# Fitting a nanobody to a tyrosine-rich surface

How does a binder cover a patch of tyrosines while also accommodating the lysines and aspartates among them? Aromatic rings offer nonpolar surface, but their hydroxyls and charged neighbours need polar partners or water. This is the problem posed by a loop-dominated site on an Immunity protein 45 domain-containing protein.

Target sequence: MVKLIDFKENNICRGMVLRCKGKYPYEAIVDFLVCETPDSGAKTFQLIVISGFKAGAKYYQFPEESLPKDRSRYGLSTYWLRDNWYKYGYIDCPLEDVYIYESQVPTKFEL

Starting nanobody (VHH): EVQLVESGGGLVQAGGSLRLSCAASGFTSDNWRATWYRQAPGKEREWVAAINEDSSTRYADSVKGRFTISRDNSKNTVYLQMNSLKPEDTAVYYCNVLLWDSGGRLSEYWGQGTQVTVSS

Folding the sequences together gives this model.
């Protein structure tokens, strides 16, 4: 995983994870899954907690401005997220301490 | 319906103080964040101060130590105390509120703006 400030891709796809330093009510590490919000309104992204005691809890949706201006591109705009973390992110974690990685869910079925 | 009403702007001498208020109505959640922005004539709008849902605060370098943002959840109101005002603080000040519901759905609101003029 890499720091969000060092992430090279222009867009963050659904299924990517933002790892943050946590504060109460979260543990010392809190992981947010980037999820689609496929409502009847604007199709934006929302964070869902996937770590610790609060796993499954909804966190905040991002605004329409978080999407690429070129609507043929998919994903949360990386540049927008960096510029706007202080307002829309999990702001108890400074931007420079946020890491990004692809989910490590096991992909092989075992009984 | 959610409404934001800004107040407290006016004309003040350099070195003086003003207190801006942004009163929000139409919701009962404490899951909101507020940001004061300002825009001087011929300049881009710039952020000034922000306060999150747990009352932690951030300030632009140009106002640190002079401005204080605060909130009163019982009144759904955000304040900007502006001390040691300078002519370069002259601008229209805008209140911005982000509100998330229990499902994490975002709504964003802007006030109409209030003029602050600092004379030398």
């Amino acid at each position: 995983m890499v720091k969000l400030i060092d992430f090279k891709e222009n867009n963050i796809c659904r299924g990517m994870v933002l790892r943050c330093k946590g504060k109460y009510p979260y543990e010392a590490i809190v992981d947010f899954l980037v999820c689609e919000t496929p409502d009847s309104g604007a199709k934006t992204f929302q964070l869902i907690v996937i770590s610790g005691f609060k796993a499954g809890a909804k966190y905040y949706q991002f605004p329409e401005e978080s999407l690429p201006k070129d609507r043929s591109r998919y994903g949360l705009s990386t540049y927008w997220l960096r510029d706007n973390w202080y307002k829309y992110g999990y702001i108890d974690c400074p931007l420079e301490d946020v890491y990004i990685y692809e989910s490590q869910v096991p992909t092989k079925f075992e009984l | 319906e959610v409404q934001l009403v800004e107040s407290g702007g006016g004309l003040v001498q350099a070195g003086g103080s003003l207190r801006l208020s942004c009163a929000a109505s139409g919701f009962t959640s404490d899951n909101w964040r507020a940001t004061w922005y300002r825009q001087a004539p011929g300049k881009e709008r710039e952020w000034v101060a922000a306060i999150n849902e747990d009352s932690s605060t951030r300030y632009a370098d140009s106002v640190k130590g002079r401005f204080t943002i605060s909130r009163d959840n019982s009144k759904n109101t955000v304040y900007l105390q502006m001390n040691s005002l300078k002519p370069e603080d002259t601008a229209v000040y805008y209140c911005n509120v982000l509100l998330w519901d229990s499902g994490g759905r975002l709504s964003e609101y802007w006030g109409q703006g209030t003029q602050v003029t600092v004379s030398s």

The structures and outcomes described here are all computational predictions, plausible but not verified by measurement. Numbering is sequential along each chain, without an antibody scheme. Every replacement is in the binder, and each variant is compared with the reference, the best design so far.

## R33→H

What happens when CDR1 takes R33→H?

The modelled interaction gets weaker. R33 hydrogen-bonds to target Y59 and the backbone of K87 and G89, and rests against Y60 and I91. The shorter histidine probably cannot reproduce these contacts, and the variant has no reliable pose. The starting design remains the reference.

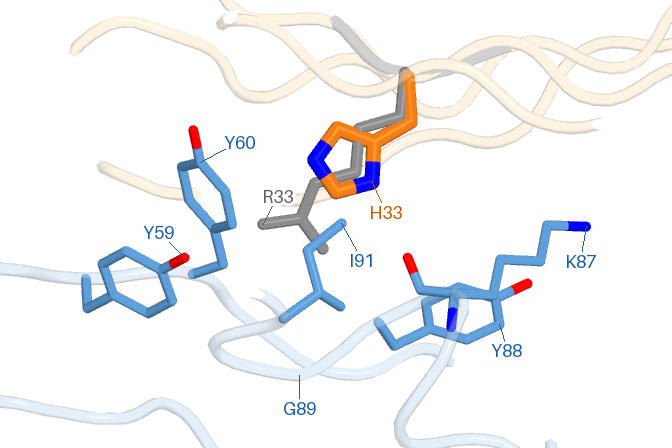
R33→H overlaid on the earlier pose near Y59, Y60 and K87, with the old side chain gray, the new one orange and target residues blue. These views use one predicted model apiece and draw its polar contacts as dashes; the text counts only contacts that most of the models share.

## R33→G, E53→S, G104→Y

How does the binder fare with R33→G, E53→S and G104→Y, one in each CDR?

Its modelled interaction weakens, so the reference stays. Glycine removes the R33 side chain, serine shortens the one that hydrogen-bonds to target Y60, and tyrosine adds bulk where G104 pairs with the backbone of target Q61. The variant cannot be placed confidently, and any of these could be responsible.

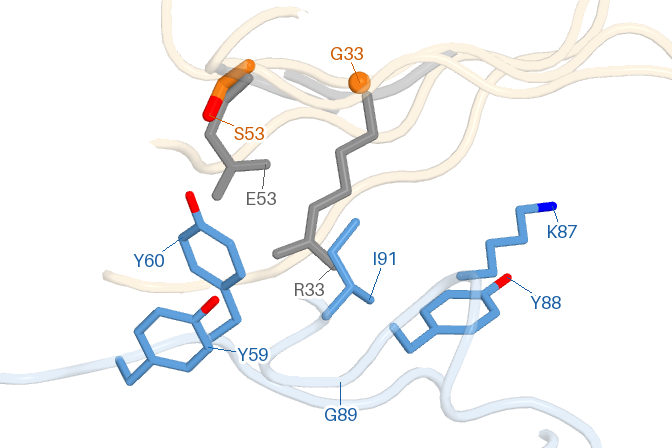
R33→G and E53→S overlaid on the earlier pose, with target Y59, Y60 and K87.

## E53→D, N96→R, E108→D

What follows from E53→D in CDR2, with N96→R and E108→D in CDR3?

A weaker modelled interaction follows, and the set is dropped. In the reference, E53 reaches target Y60, while N96 hydrogen-bonds to target K87 and E108 forms a salt bridge with it. Shorter acids may fall short, and arginine may repel the lysine, but no dependable pose emerges to test either idea.

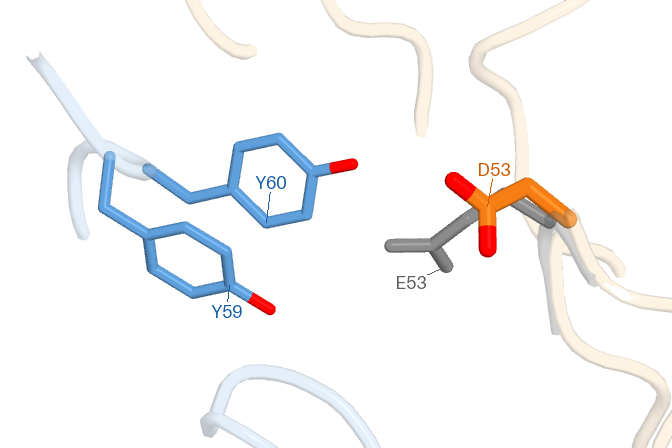
E53→D overlaid on the earlier pose beside target Y59 and Y60.

## W100→M

What does W100→M do in CDR3?

It weakens the modelled interaction and is not kept. W100 lies against target Y60 and hydrogen-bonds to the Q61 backbone. The methionine variant's placement is uncertain, but a flexible chain is plausibly a poorer partner for Y60 than a flat ring.

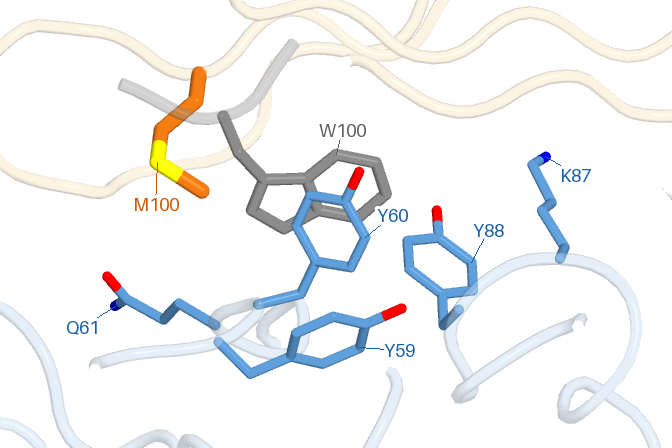
W100→M with target Y60, Q61 and Y88.

## T35→V, D54→R, G103→S

What comes of combining T35→V in CDR1, D54→R in CDR2 and G103→S in CDR3?

The modelled interaction gets much stronger, and this variant becomes the reference. T35 only grazes target K87, whereas V35 packs against both Y86 and K87. Binder Y37, W47 and A50 also engage Y86, although R58 leaves it. D54 sits near the like charge of target D92, and arginine turns that likely repulsion into a salt bridge. S103 gives up a backbone hydrogen bond to target Q46. This variant alone cannot apportion the credit.

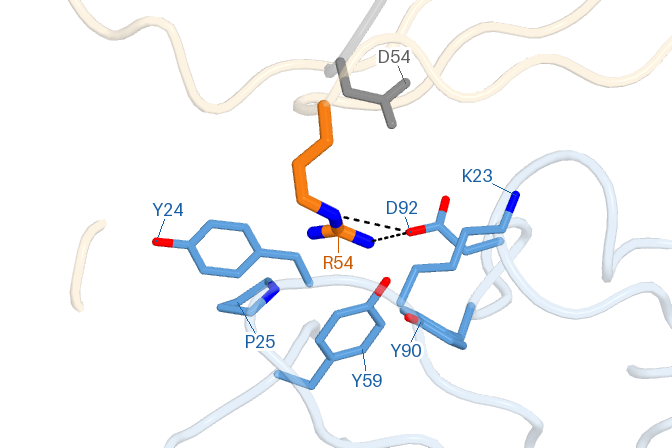
D54→R with target D92, Y59 and Y90.

## V35→T

What if V35→T alone restores the original threonine?

The modelled interaction becomes far weaker, so valine stays. Threonine only brushes target Y86 and K87, and binder A50 loses its packing against Y86. Because the two side chains are similar in shape, the likely cause is a hydroxyl replacing a methyl beside an aromatic ring and lysine's hydrocarbon stem. Valine evidently matters to the preceding gain.

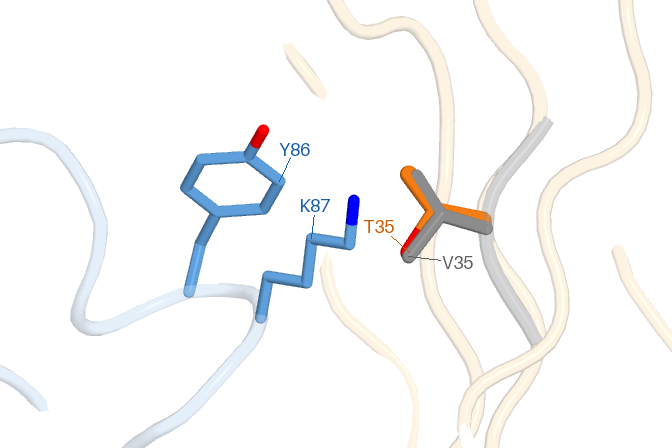
V35→T with target Y86 and K87.

## N31→R, E53→G, R105→T

How do N31→R in CDR1, E53→G in CDR2 and R105→T in CDR3 work together?

They leave the modelled interaction much weaker and are discarded. In the reference, N31 and E53 both pack against and hydrogen-bond to target Y60, while R105 hardly meets Q61. Disturbing the partners of Y60 is a plausible cause, though the variant yields no trustworthy pose.

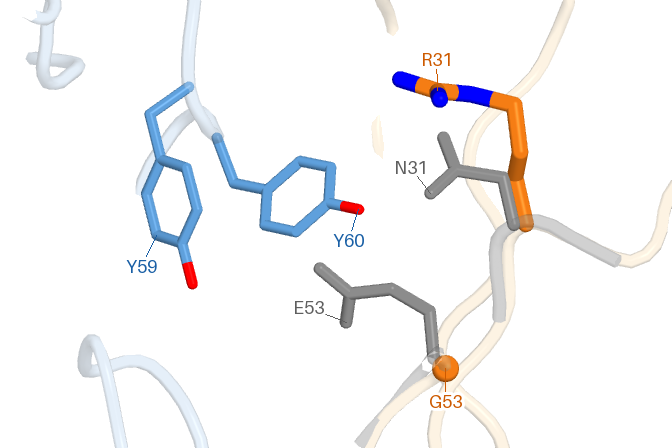
N31→R and E53→G overlaid on the earlier pose near target Y59 and Y60.

## V35→Q, R105→P, L106→S

What is the effect of V35→Q alongside R105→P and L106→S in CDR3?

The modelled interaction weakens sharply, and the reference holds. Polar side chains replace V35, by target Y86 and K87, and L106, which packs against target P63 and Y88. Proline also constrains the loop beside the backbone hydrogen bond from L106 to target Q61. With no settled pose, these possible costs cannot be separated.

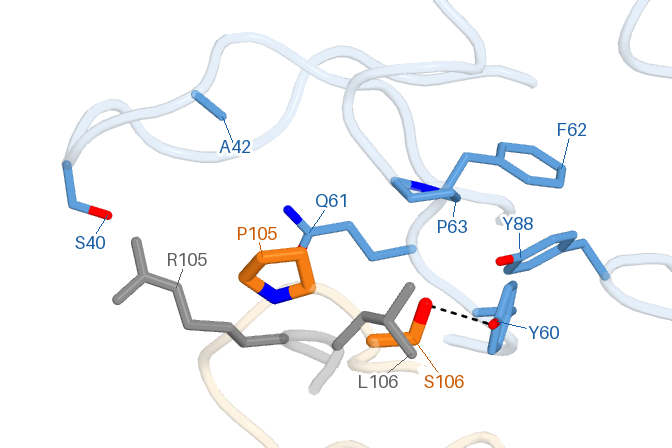
R105→P and L106→S with target Q61, P63 and Y88.

## V35→T, G104→A

What happens when V35→T is paired with G104→A?

The pair gives a much weaker modelled interaction and is set aside. A104 preserves the backbone hydrogen bond to target Q61, but T35 loses Y86, as do binder Y37 and A50. Since threonine alone causes a large loss, alanine need not be to blame.

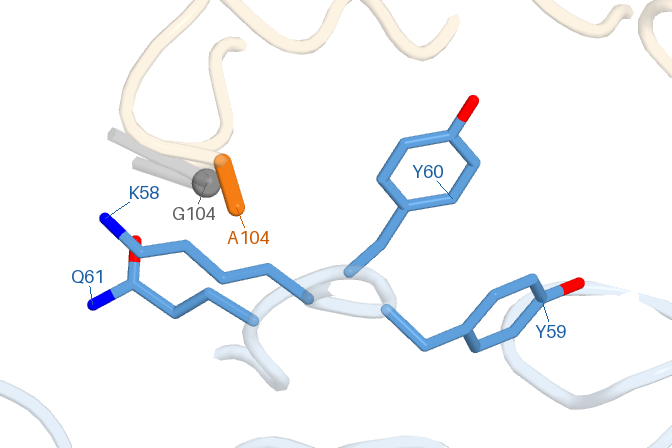
G104→A with target K58, Y60 and Q61.

## N52→V, R58→N, G104→D

Where do N52→V and R58→N in CDR2, together with G104→D, take the design?

They take it to a weaker modelled interaction, leaving the reference unchanged. V52 still packs against target I91 but cannot make asparagine's hydrogen bond to D92. N58 gives up arginine's packing against target I91 and P94 and its bond to the I91 backbone. D104 trades its backbone pairing with Q61 for a salt bridge to target K58, which apparently does not cover the losses.

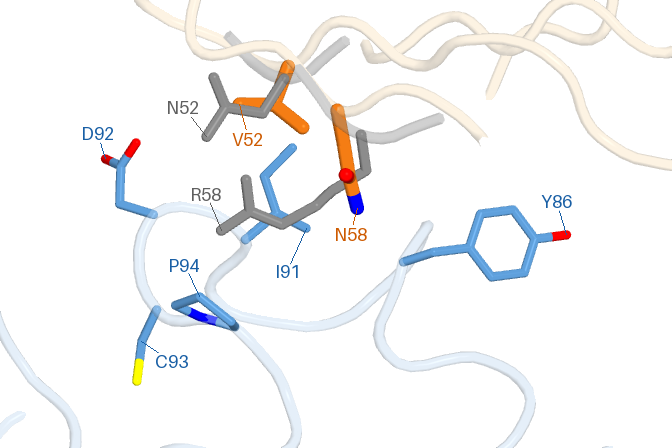
N52→V and R58→N with target I91, D92 and P94.

## V35→A, G104→Q

What does the combination of V35→A and G104→Q bring?

The modelled interaction ends up far weaker, and neither replacement is retained. Q104 keeps the backbone bond to target Q61 and adds packing against K58, Y59 and Y60. However, A35 makes no lasting contact, and hydrogen bonds to target Y86 and D92 disappear elsewhere. Alanine may be too small to fill valine's place, though its effect is not isolated.

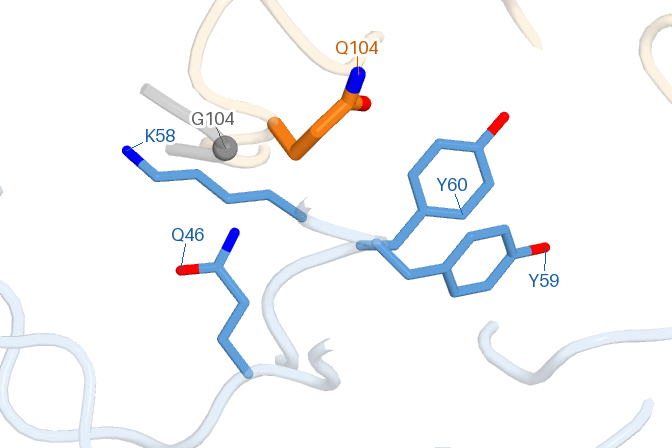
G104→Q with target K58, Y59 and Y60.

## L98→Y

How does CDR3 respond to L98→Y?

The modelled interaction gets much weaker, so leucine remains. L98 nestles against target K87 and Y88. The tyrosine variant has no convincing pose, suggesting that this spot may not accommodate a long, rigid ring with a polar tip.

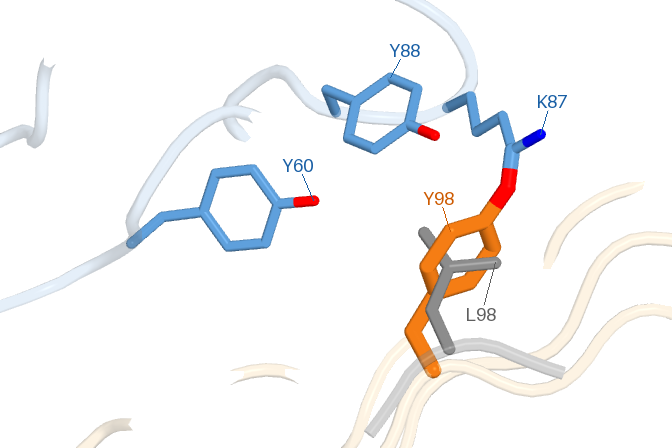
L98→Y with target Y60, K87 and Y88.

## W100→Y

And what about W100→Y?

The modelled interaction gets stronger, making this the new reference. Y100 still packs against target Y60, although tryptophan's hydrogen bond to the Q61 backbone is lost. Elsewhere, binder R54 bonds to the target Y24 backbone, R58 regains Y86, and S103 bonds to Q46 through its backbone. A smaller ring may let the binder settle better while keeping the aromatic contact that methionine cannot offer.

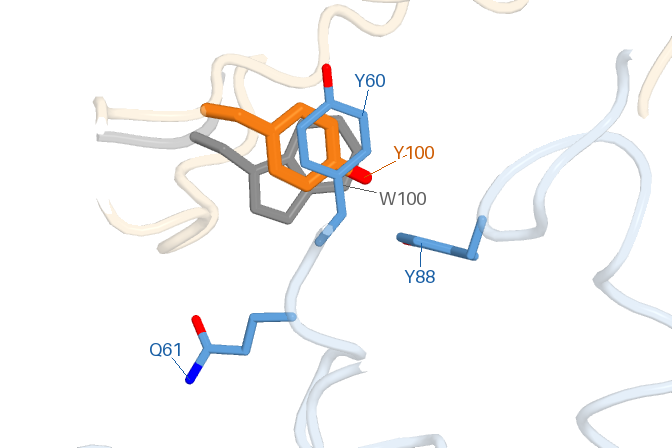
W100→Y with target Y60, Q61 and Y88.

## L98→D

What results from L98→D, beside target K87?

The result is a far weaker modelled interaction, and leucine is kept. Aspartate could in principle pair with lysine, but no credible pose forms. Leucine's contacts with target K87 and Y88 are nonpolar, so a charge here probably pays for leaving water without restoring that packing.

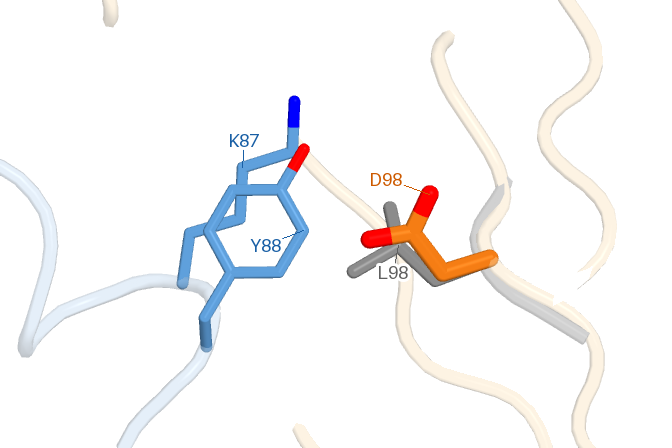
L98→D overlaid on the earlier pose with target K87 and Y88.

## R33→I, L106→Y

How does the design fare with R33→I and L106→Y?

The modelled interaction strengthens, and both enter the reference. I33 gives up arginine's hydrogen bonds and only skims target K87. Y106 packs against target Y88 but loses leucine's contacts with Q61 and P63. Meanwhile, binder R54 takes over the hydrogen bond to target Y59 and packs against Y90 and D92. That may explain why R33 is dispensable here, whereas the histidine and glycine variants still had D54. The contacts do not fully explain the gain, and neither replacement is tested alone.

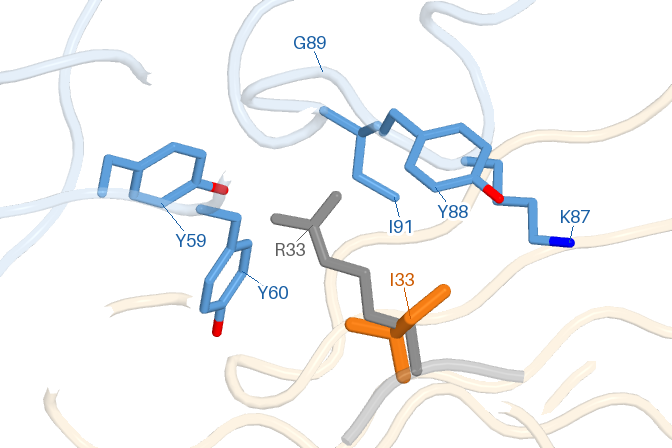
R33→I with target Y59, Y60 and K87.

## E53→P, E108→N

What do E53→P and E108→N do together?

They make the modelled interaction much weaker and are not adopted. E53 packs against and hydrogen-bonds to target Y60, and E108 forms a salt bridge with K87. Neither new residue holds a steady contact, and binder R54 loses Y90. The removal of either acid, or both, could account for the loss.

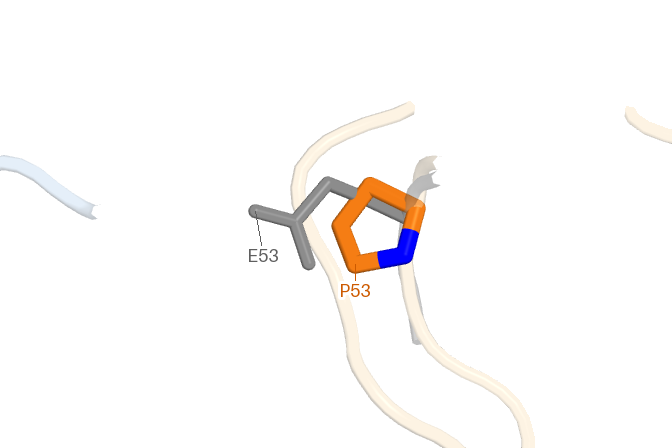
E53→P, with the earlier binder overlaid on the new pose and no target residue near enough to draw.

## The resulting design

Which design comes out best?

It carries R33→I, T35→V, D54→R, W100→Y, G103→S and L106→Y. Its modelled interaction is far stronger than the starting design's, and its interface is predicted with confidence.

Final sequence: EVQLVESGGGLVQAGGSLRLSCAASGFTSDNWIAVWYRQAPGKEREWVAAINERSSTRYADSVKGRFTISRDNSKNTVYLQMNSLKPEDTAVYYCNVLLYDSSGRYSEYWGQGTQVTVSS

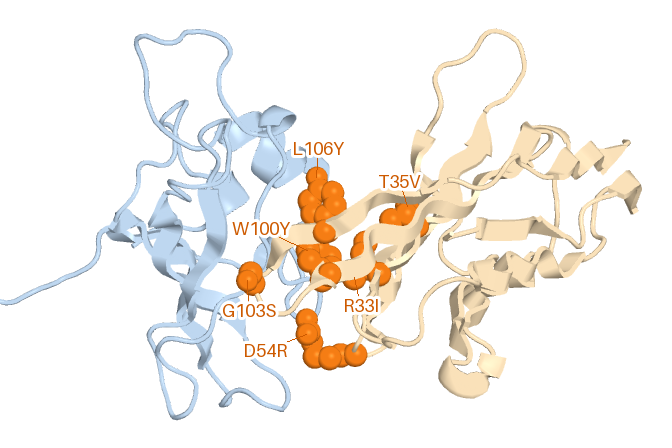
The final complex, with the target pale blue, the binder pale orange and side chains that differ from the start as orange spheres.

## What does this target want from a binder?

The predictions most clearly favor well-fitted nonpolar side chains against target Y86, K87 and Y88. These are valine at binder position 35, supported by W47 and A50, and leucine at 98. Beside target Y60 they favor an aromatic residue at 100, with tyrosine ahead of tryptophan.

Polar partners surround this packing in the best model, though their individual worth is less certain. Target K87 is met by binder Y37, N96 and E108, and Y60 by E53. Target D92 takes hydrogen bonds from N52 and S56 and a salt bridge from R54, while R58 covers I91 and P94. The G104 backbone pairs with target Q61. I33 and Y106 are favored only as a pair, in a design that already has R54.

The predictions argue against polar or undersized residues at 35, tyrosine or aspartate at 98, and methionine at 100. More tentatively, they discourage an acid facing target D92 and shortening or neutralizing E53 and E108. New contacts at 104 bring no predicted net gain in variants that also disturb the packing around target Y86.